Nanobody design against a Cytophagales MarR family regulator

A lysine on a helix near the C-terminus stood out in the binding site of this MarR family transcriptional regulator from Cytophagales, offering both a positive charge and a long nonpolar stem. Elsewhere, the site presented an aromatic loop beside an acidic helix. All structures and binding effects described here were computed, and none was measured.

Target sequence: MTEQEFTILDELYFLTSYQDLSEAVGLEEAALLNSLKSLLEKKWIRCYKEADQELPYEDTDLEKDYARYYYLASKEGLLKHNQQ

Starting nanobody: QVQLVESGGGSVQAGGSLRLSCAASGSTSSIFIMGWFRQAPGKEREGVAALNVRRGRTYYANSVKGRFTVSLDNAKNTVYLQMNSLKPEDTALYYCAALVDLDSVPVDYGDFDYWGQGTQVTVSA

Backbone model:
């Protein structure tokens, strides 16, 4: 787990918009996007189009739509986060 | 197994306060996060506050920051939610939830392993 991934997971205990996440972690946009891709591929976070509509990673278009999504740490992500 | 029992719900006027309690029993040493969630009629269940009991950190939804405080009494295995400056939009059924570091997992929204039955909070204008 990278330091950036740790910082992101710390902000995703609850469903969080991209804007709120970006403001909370203070990462540059390219770095945040790359970390979100990595976390989704690892299944350490989950992605939502709306509060009641989870999108499986294969149904996301992160390059185009990452800023329109909501994110939430998965149980596995929180377990890995707690082990650091 | 973990059992969670909420208490302290009720009716208050806007601007009032309530304190919810969640008593945990059973295999409580496996718990690493205790959380509070709420569900208003016709809405999805949403996270309110959480405490990582191993790191000693608290987490809050933006809608409740500065108004709600989560705390833990380890000796009683009880987590509290102090709710101040209550608003009508805080009206909901409030659930306590726990995340354990064991393998099993039924998956509810938010991935928590154990849930209480809920306690009603009603805030009138």
């Amino acid at each position: 787990m990278t330091e950036q991934e740790f910082t992101i997971l710390d902000e995703l205990y609850f469903l969080t918009s991209y804007q709120d996440l970006s403001e909370a972690v203070g990462l540059e946009e390219a770095a945040l996007l790359n970390s979100l891709k990595s976390l989704l591929e690892k299944k350490w976070i989950r992605c939502y189009k709306e509060a009641d509509q989870e999108l499986p990673y294969e149904d996301t278009d992160l390059e185009k739509d990452y800023a329109r999504y909501y994110y939430l740490a998965s149980k596995e992500g929180l377990l890995k986060h707690n082990q650091q | 197994q973990v059992q969670l029992v909420e208490s302290g719900g009720g009716s208050v006027q806007a601007g009032g306060s309530l304190r919810l309690s969640c008593a945990a029993s059973g295999s409580t040493s496996s718990i690493f996060i205790m959380g509070w969630f709420r569900q208003a009629p016709g809405k999805e269940r949403e996270g309110v506050a959480a405490l990582n009991v191993r790191r000693g950190r608290t987490y809050y939804a933006n809608s409740v920051k500065g108004r709600f405080t989560v705390s833990l009494d380890n000796a009683k295995n009880t987590v509290y939610l102090q709710m101040n400056s209550l608003k009508p939009e805080d009206t909901a059924l409030y659930y306590c939830a726990a995340l354990v570091d064991l393998d099993s997992v039924p998956v509810d929204y938010g991935d928590f392993d154990y849930w209480g039955q809920g306690t009603q909070v009603t805030v009138s204008a």

Numbering runs sequentially along each chain, and residues are the binder's unless marked as the target's. At the start, CDR3 surrounded target K75, with salt bridges from D113 to that lysine and from D111 to target R46. CDR1 rested on target Y13, L78, L79 and N82, while CDR2 reached target F6, D10, Y13, F14 and N82. Each design was built on and compared with the best so far, called the working design.

With F to W at position 32, L to E at position 99 and G to Y at position 110 in place, the modelled binder appeared to underperform the starting design. W32 kept the old contacts and Y110 reached target L15, but E99 lost target L78 and the D111 salt bridge broke. A carboxylate may have suited that leucine poorly, though no mutation was isolated.

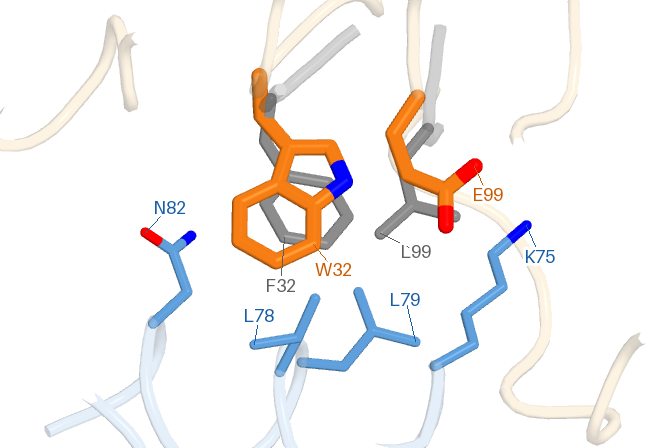
F to W at position 32 and L to E at position 99, with old side chains gray, new ones orange and target K75, L78, L79 and N82 blue. These views use one predicted model apiece and draw its polar contacts as dashes; a bond that most other predictions lack is treated as absent in the text.

With F to L at position 32, D to A at position 101 and D to E at position 111, the binder was predicted to underperform the working design. L32 retained only target N82, and position 101 stayed peripheral. E111 lost target R46, S74 and K75, suggesting that charge needed the appropriate reach there.

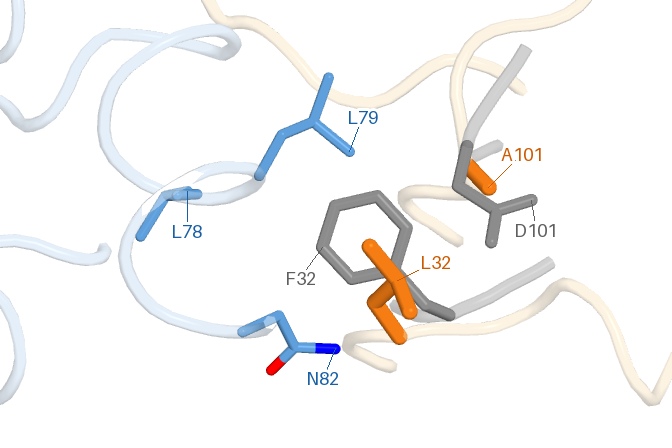
F to L at position 32 and D to A at position 101, near target L78, L79 and N82.

Our model estimated that D to A at position 113 greatly diminished binding. Alanine gave up both the salt bridge and the packing with target K75, and L99 slipped off target L78. As the only mutation, it pointed to an important charge pair.

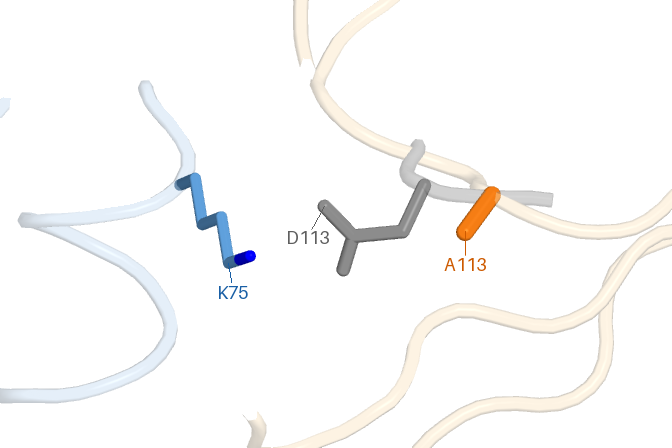
D to A at position 113, beside target K75.

Binding was modelled for F to A at position 32 with R to Y at position 55, which together helped. A32 only grazed the helix that phenylalanine had covered, while Y55 left target F6 to hydrogen bond with the backbone of target Q84. The binder shifted, bringing L99 and V107 onto target L79, which perhaps offset losing the salt bridge from R57 to target D10. Both mutations entered the working design.

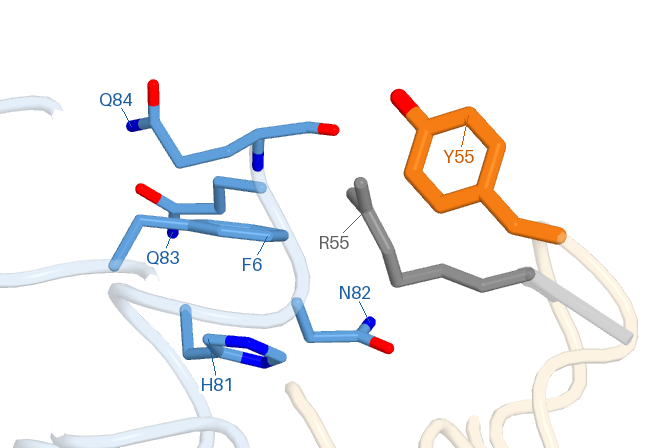
R to Y at position 55, with target F6, H81, N82, Q83 and Q84.

With Y to R at position 55 and V to I at position 105, the binder appeared weaker than the working design in the prediction. R55 regained target F6 and kept the hold on target Q84, while position 105 still only brushed target K75. V107 lost target L79, but polar contacts returned elsewhere, leaving the decline unexplained.

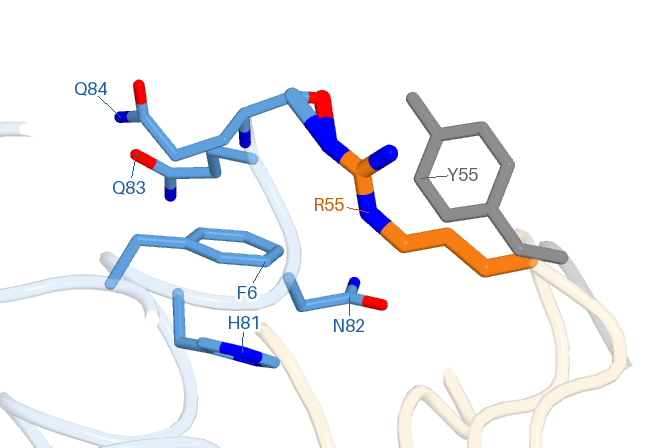
Y to R at position 55, with target F6, H81, N82, Q83 and Q84.

Carrying L to I at position 99, D to P at position 108 and G to D at position 110, the binder was predicted to fall short of the working design. I99 lost target L78, and D110 remained marginal. Position 108 lost its backbone hydrogen bond to target E76, plausibly because proline lacks an amide hydrogen and restricts loop shape.

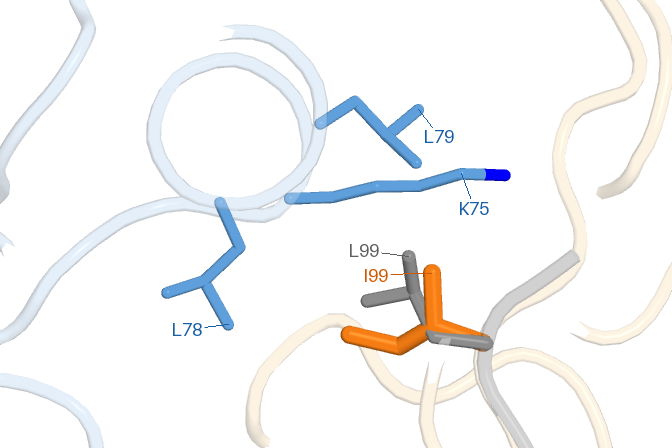
L to I at position 99, near target K75, L78 and L79.

Our model estimated that R to K at position 54 left binding about the same. Arginine had skimmed target N82 and Q83, and lysine skimmed only the former. Exchanging positive side chains at the rim seemed to matter little, and the mutation was not kept.

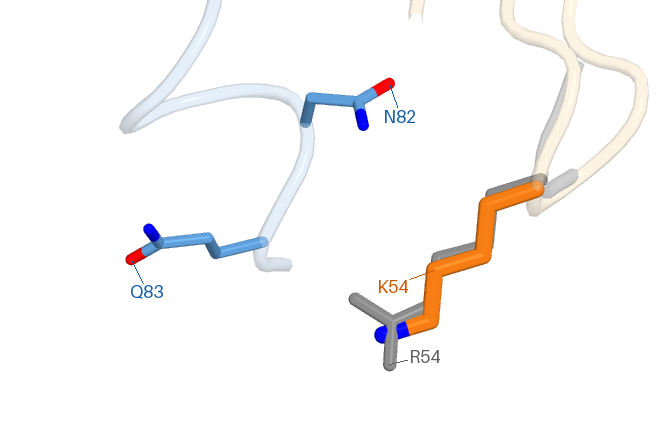
R to K at position 54, near target N82 and Q83.

Binding was computed for Y to L at position 59, which hurt it. Tyrosine had hydrogen bonded to target D10 and lain against target Y13, whereas leucine, lacking a hydroxyl, settled on target E11 and F14. The binder moved, parting Y55 from target Q84 and P106 from target K75. In this setting, the losses apparently outweighed new CDR2 contacts.

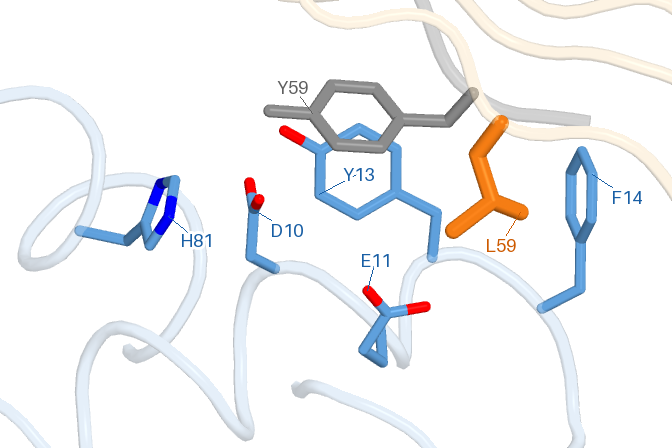
Y to L at position 59, with target D10, E11, Y13 and F14.

With D to N at position 101 and G to K at position 110, the modelled binder appeared far weaker than the working design. D101 had rested on target L79, and G110 had lain near target R46 and K75. Added positive charge may have been unwelcome there, but the variant could not be placed reliably enough to tell.

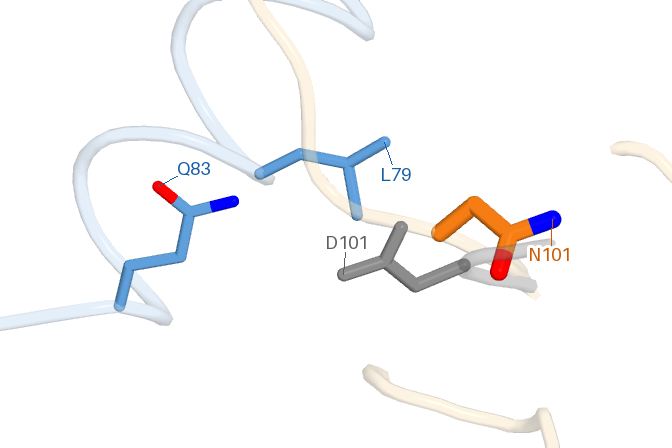
D to N at position 101, laid onto the earlier design's pose near target L79 and Q83.

With V to D at position 105 in place, the binder underperformed the working design in the calculation. Valine had brushed target K75, but aspartate found no steady partner. Its neighbours P106 and V107 lost target K75 and L79 respectively, suggesting that the new charge unsettled the loop.

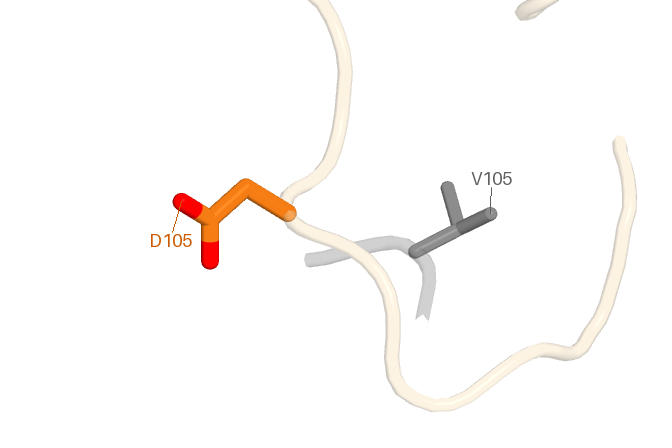
V to D at position 105, with the old binder laid onto the new pose and no target residue close enough to draw.

Our model estimated that V to T at position 53, Y to R at position 55 and Y to L at position 59 together boosted binding. In a shifted pose, L59 lay across target E11, Y13 and F14, R55 met target F6 and N82, and N52 hydrogen bonded to target Y13. Position 53 made no steady contact before or after. The mutations at 55 and 59 had each appeared in a losing design, so their value seemed to depend on context. All three were carried forward.

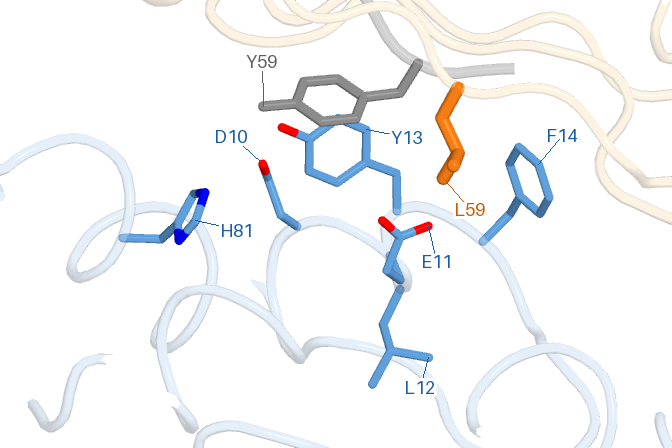
Y to L at position 59, among target D10, E11, L12, Y13 and F14.

Binding was modelled for I to S at position 33, R to L at position 57 and D to I at position 111, which hurt it badly. S33 surrendered the packing on target Y13 and L78. L57 lost salt bridges to target D10 and E11, and I111 lost the one to target R46. Fresh packing around I111 apparently could not compensate.

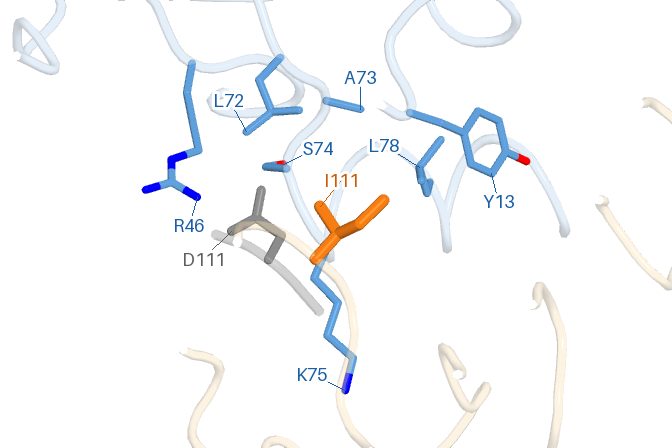
D to I at position 111, with target Y13, R46, S74, K75 and L78.

With A to I at position 50 and L to Y at position 59, the modelled binder appeared to trail the working design. I50 still met target Y13 and F14, and Y59 recovered its hydrogen bond to target D10. However, the binder shifted, taking I33 off target Y13 and F37 off target F14. Two larger side chains may have crowded the aromatic loop.

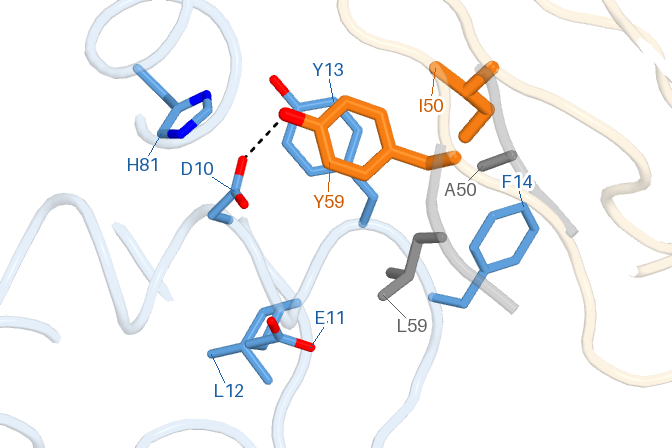
L to Y at position 59 and A to I at position 50, with target D10, E11, Y13 and F14.

With R to L at position 55, the binder was predicted to fall far below the working design. Leucine kept target N82 but traded target F6 for H81, while R57 lost its packing on target Y13 and E44 left target A51 and D52. Arginine's length and charge probably suited this pose near the acidic helix better.

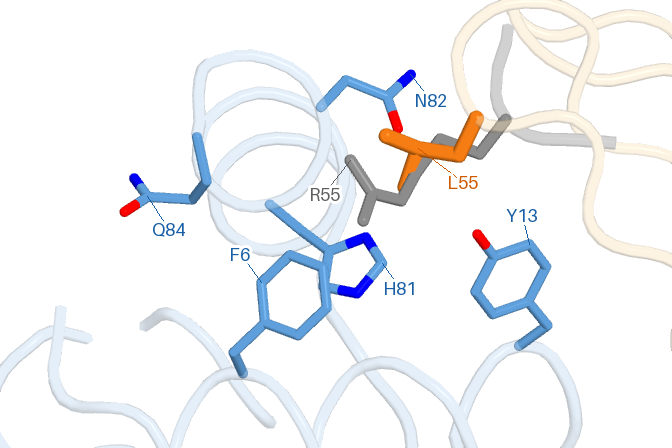
R to L at position 55, with target F6, Y13, H81 and N82.

Our model estimated that I to M at position 33 with L to G at position 59 sharply diminished binding. M33 preserved the contacts with target Y13 and L78, but G59 scarcely reached the aromatic loop, and A50 lost target Y13. Removing the leucine was the likelier cause, although it was not tested alone.

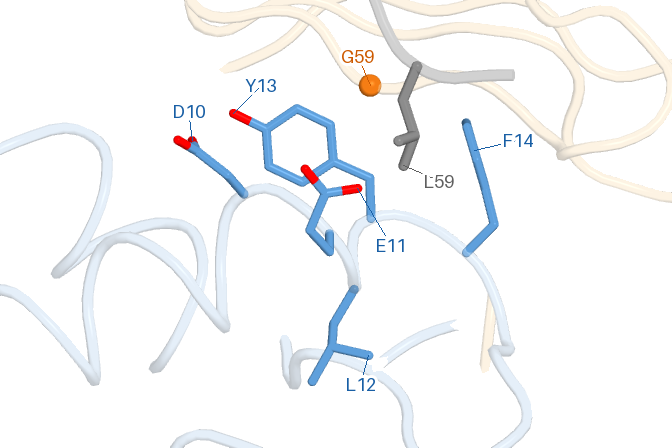
L to G at position 59, with target D10, E11, Y13 and F14.

Binding was computed for F to Y at position 112, which helped it. Phenylalanine had only grazed target Y13, whereas tyrosine hydrogen bonded to that residue's backbone. S104 and D111 also gained hydrogen bonds to target K75, suggesting that the added hydroxyl steadied CDR3. Y112 joined the working design.

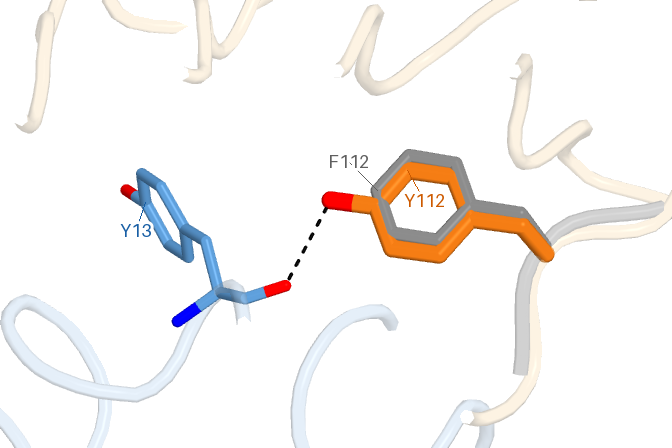
F to Y at position 112, beside target Y13.

With L to H at position 99, the binder appeared to underperform the working design in the model. Histidine kept target K75 and added target L78, but R54 and R55 lost their packing on target N82 and H81 respectively. The rigid, polar ring may have disturbed the fit further along that helix.

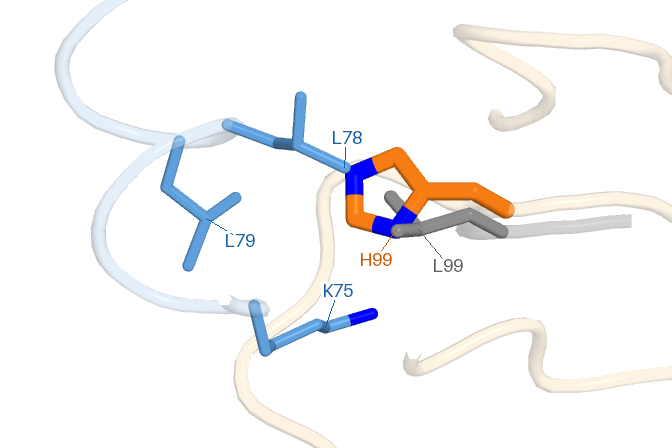
L to H at position 99, near target K75, L78 and L79.

With M to V at position 34, R to K at position 55 and Y to D at position 109, the binder was predicted to roughly match the working design. Position 34 stayed off the interface. K55 exchanged a salt bridge to target D10 for a hydrogen bond to the backbone of target Q84. Position 109, formerly marginal, bonded through its backbone to target R46 as D111 lost that salt bridge. Gains and losses seemed to cancel, and none of the mutations was kept.

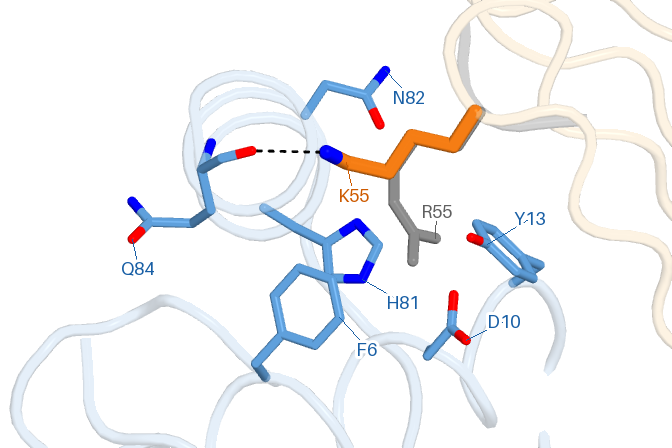
R to K at position 55, with target F6, D10, H81, N82 and Q84.

Our model estimated that A to T at position 50, R to F at position 55 and S to W at position 104 greatly diminished binding. T50 stayed on target Y13 and F14, but F55 lost arginine's packing and its salt bridge to target D10, and W104 lost serine's hydrogen bond to target K75. Replacing polar partners with bulky rings was a plausible cause.

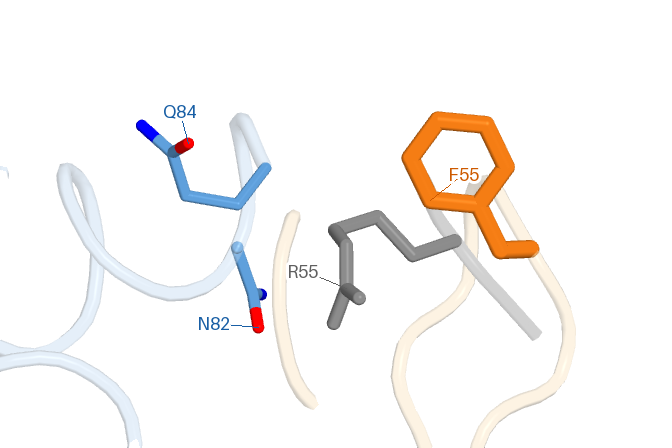
R to F at position 55, with the old binder laid onto the new pose near target N82 and Q84.

The best design overall carried F to A at position 32, V to T at position 53, Y to L at position 59 and F to Y at position 112. It was predicted to be far better than the start, with a confidently modelled interface.

Final sequence: QVQLVESGGGSVQAGGSLRLSCAASGSTSSIAIMGWFRQAPGKEREGVAALNTRRGRTLYANSVKGRFTVSLDNAKNTVYLQMNSLKPEDTALYYCAALVDLDSVPVDYGDYDYWGQGTQVTVSA

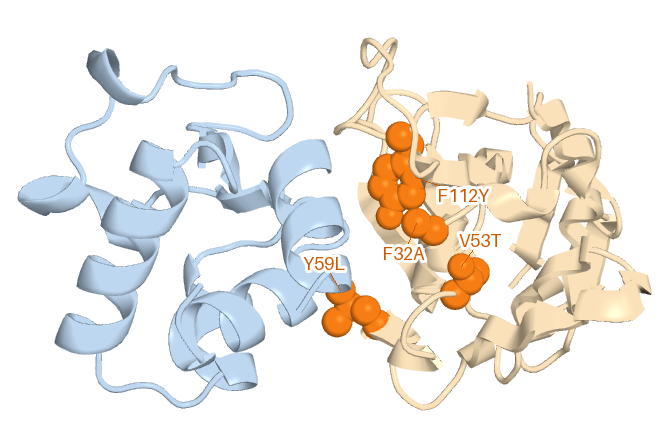
The final complex, with the target pale blue, the binder pale orange and side chains that differ from the start as orange spheres.

The predictions favored a binder that met both charged patches and covered the aromatic loop. On the basic side, that meant aspartates at 111 and 113 for target R46 and K75, with L99, S104 and the backbones of V100 and L102 also holding the lysine. On the acidic side, it meant arginines at 55 and 57 for target D10, the latter also reaching target E11, although lysine at 55 was tolerated in one combination. Target Y13 and F14 were best served by nonpolar packing from I33, F37, a small A50 and L59, plus hydrogen bonds from N52 and Y112. Only Y112 showed its benefit alone, so A32, T53 and L59 are best kept in their final context.

The predictions disfavored removing the charge at 113, placing aspartate at 105, and using leucine at 55 in the later pose. Designs that replaced L99 or D111, enlarged A50 or stripped the side chain from 59 also fared worse, mostly alongside other mutations that may have shared the blame.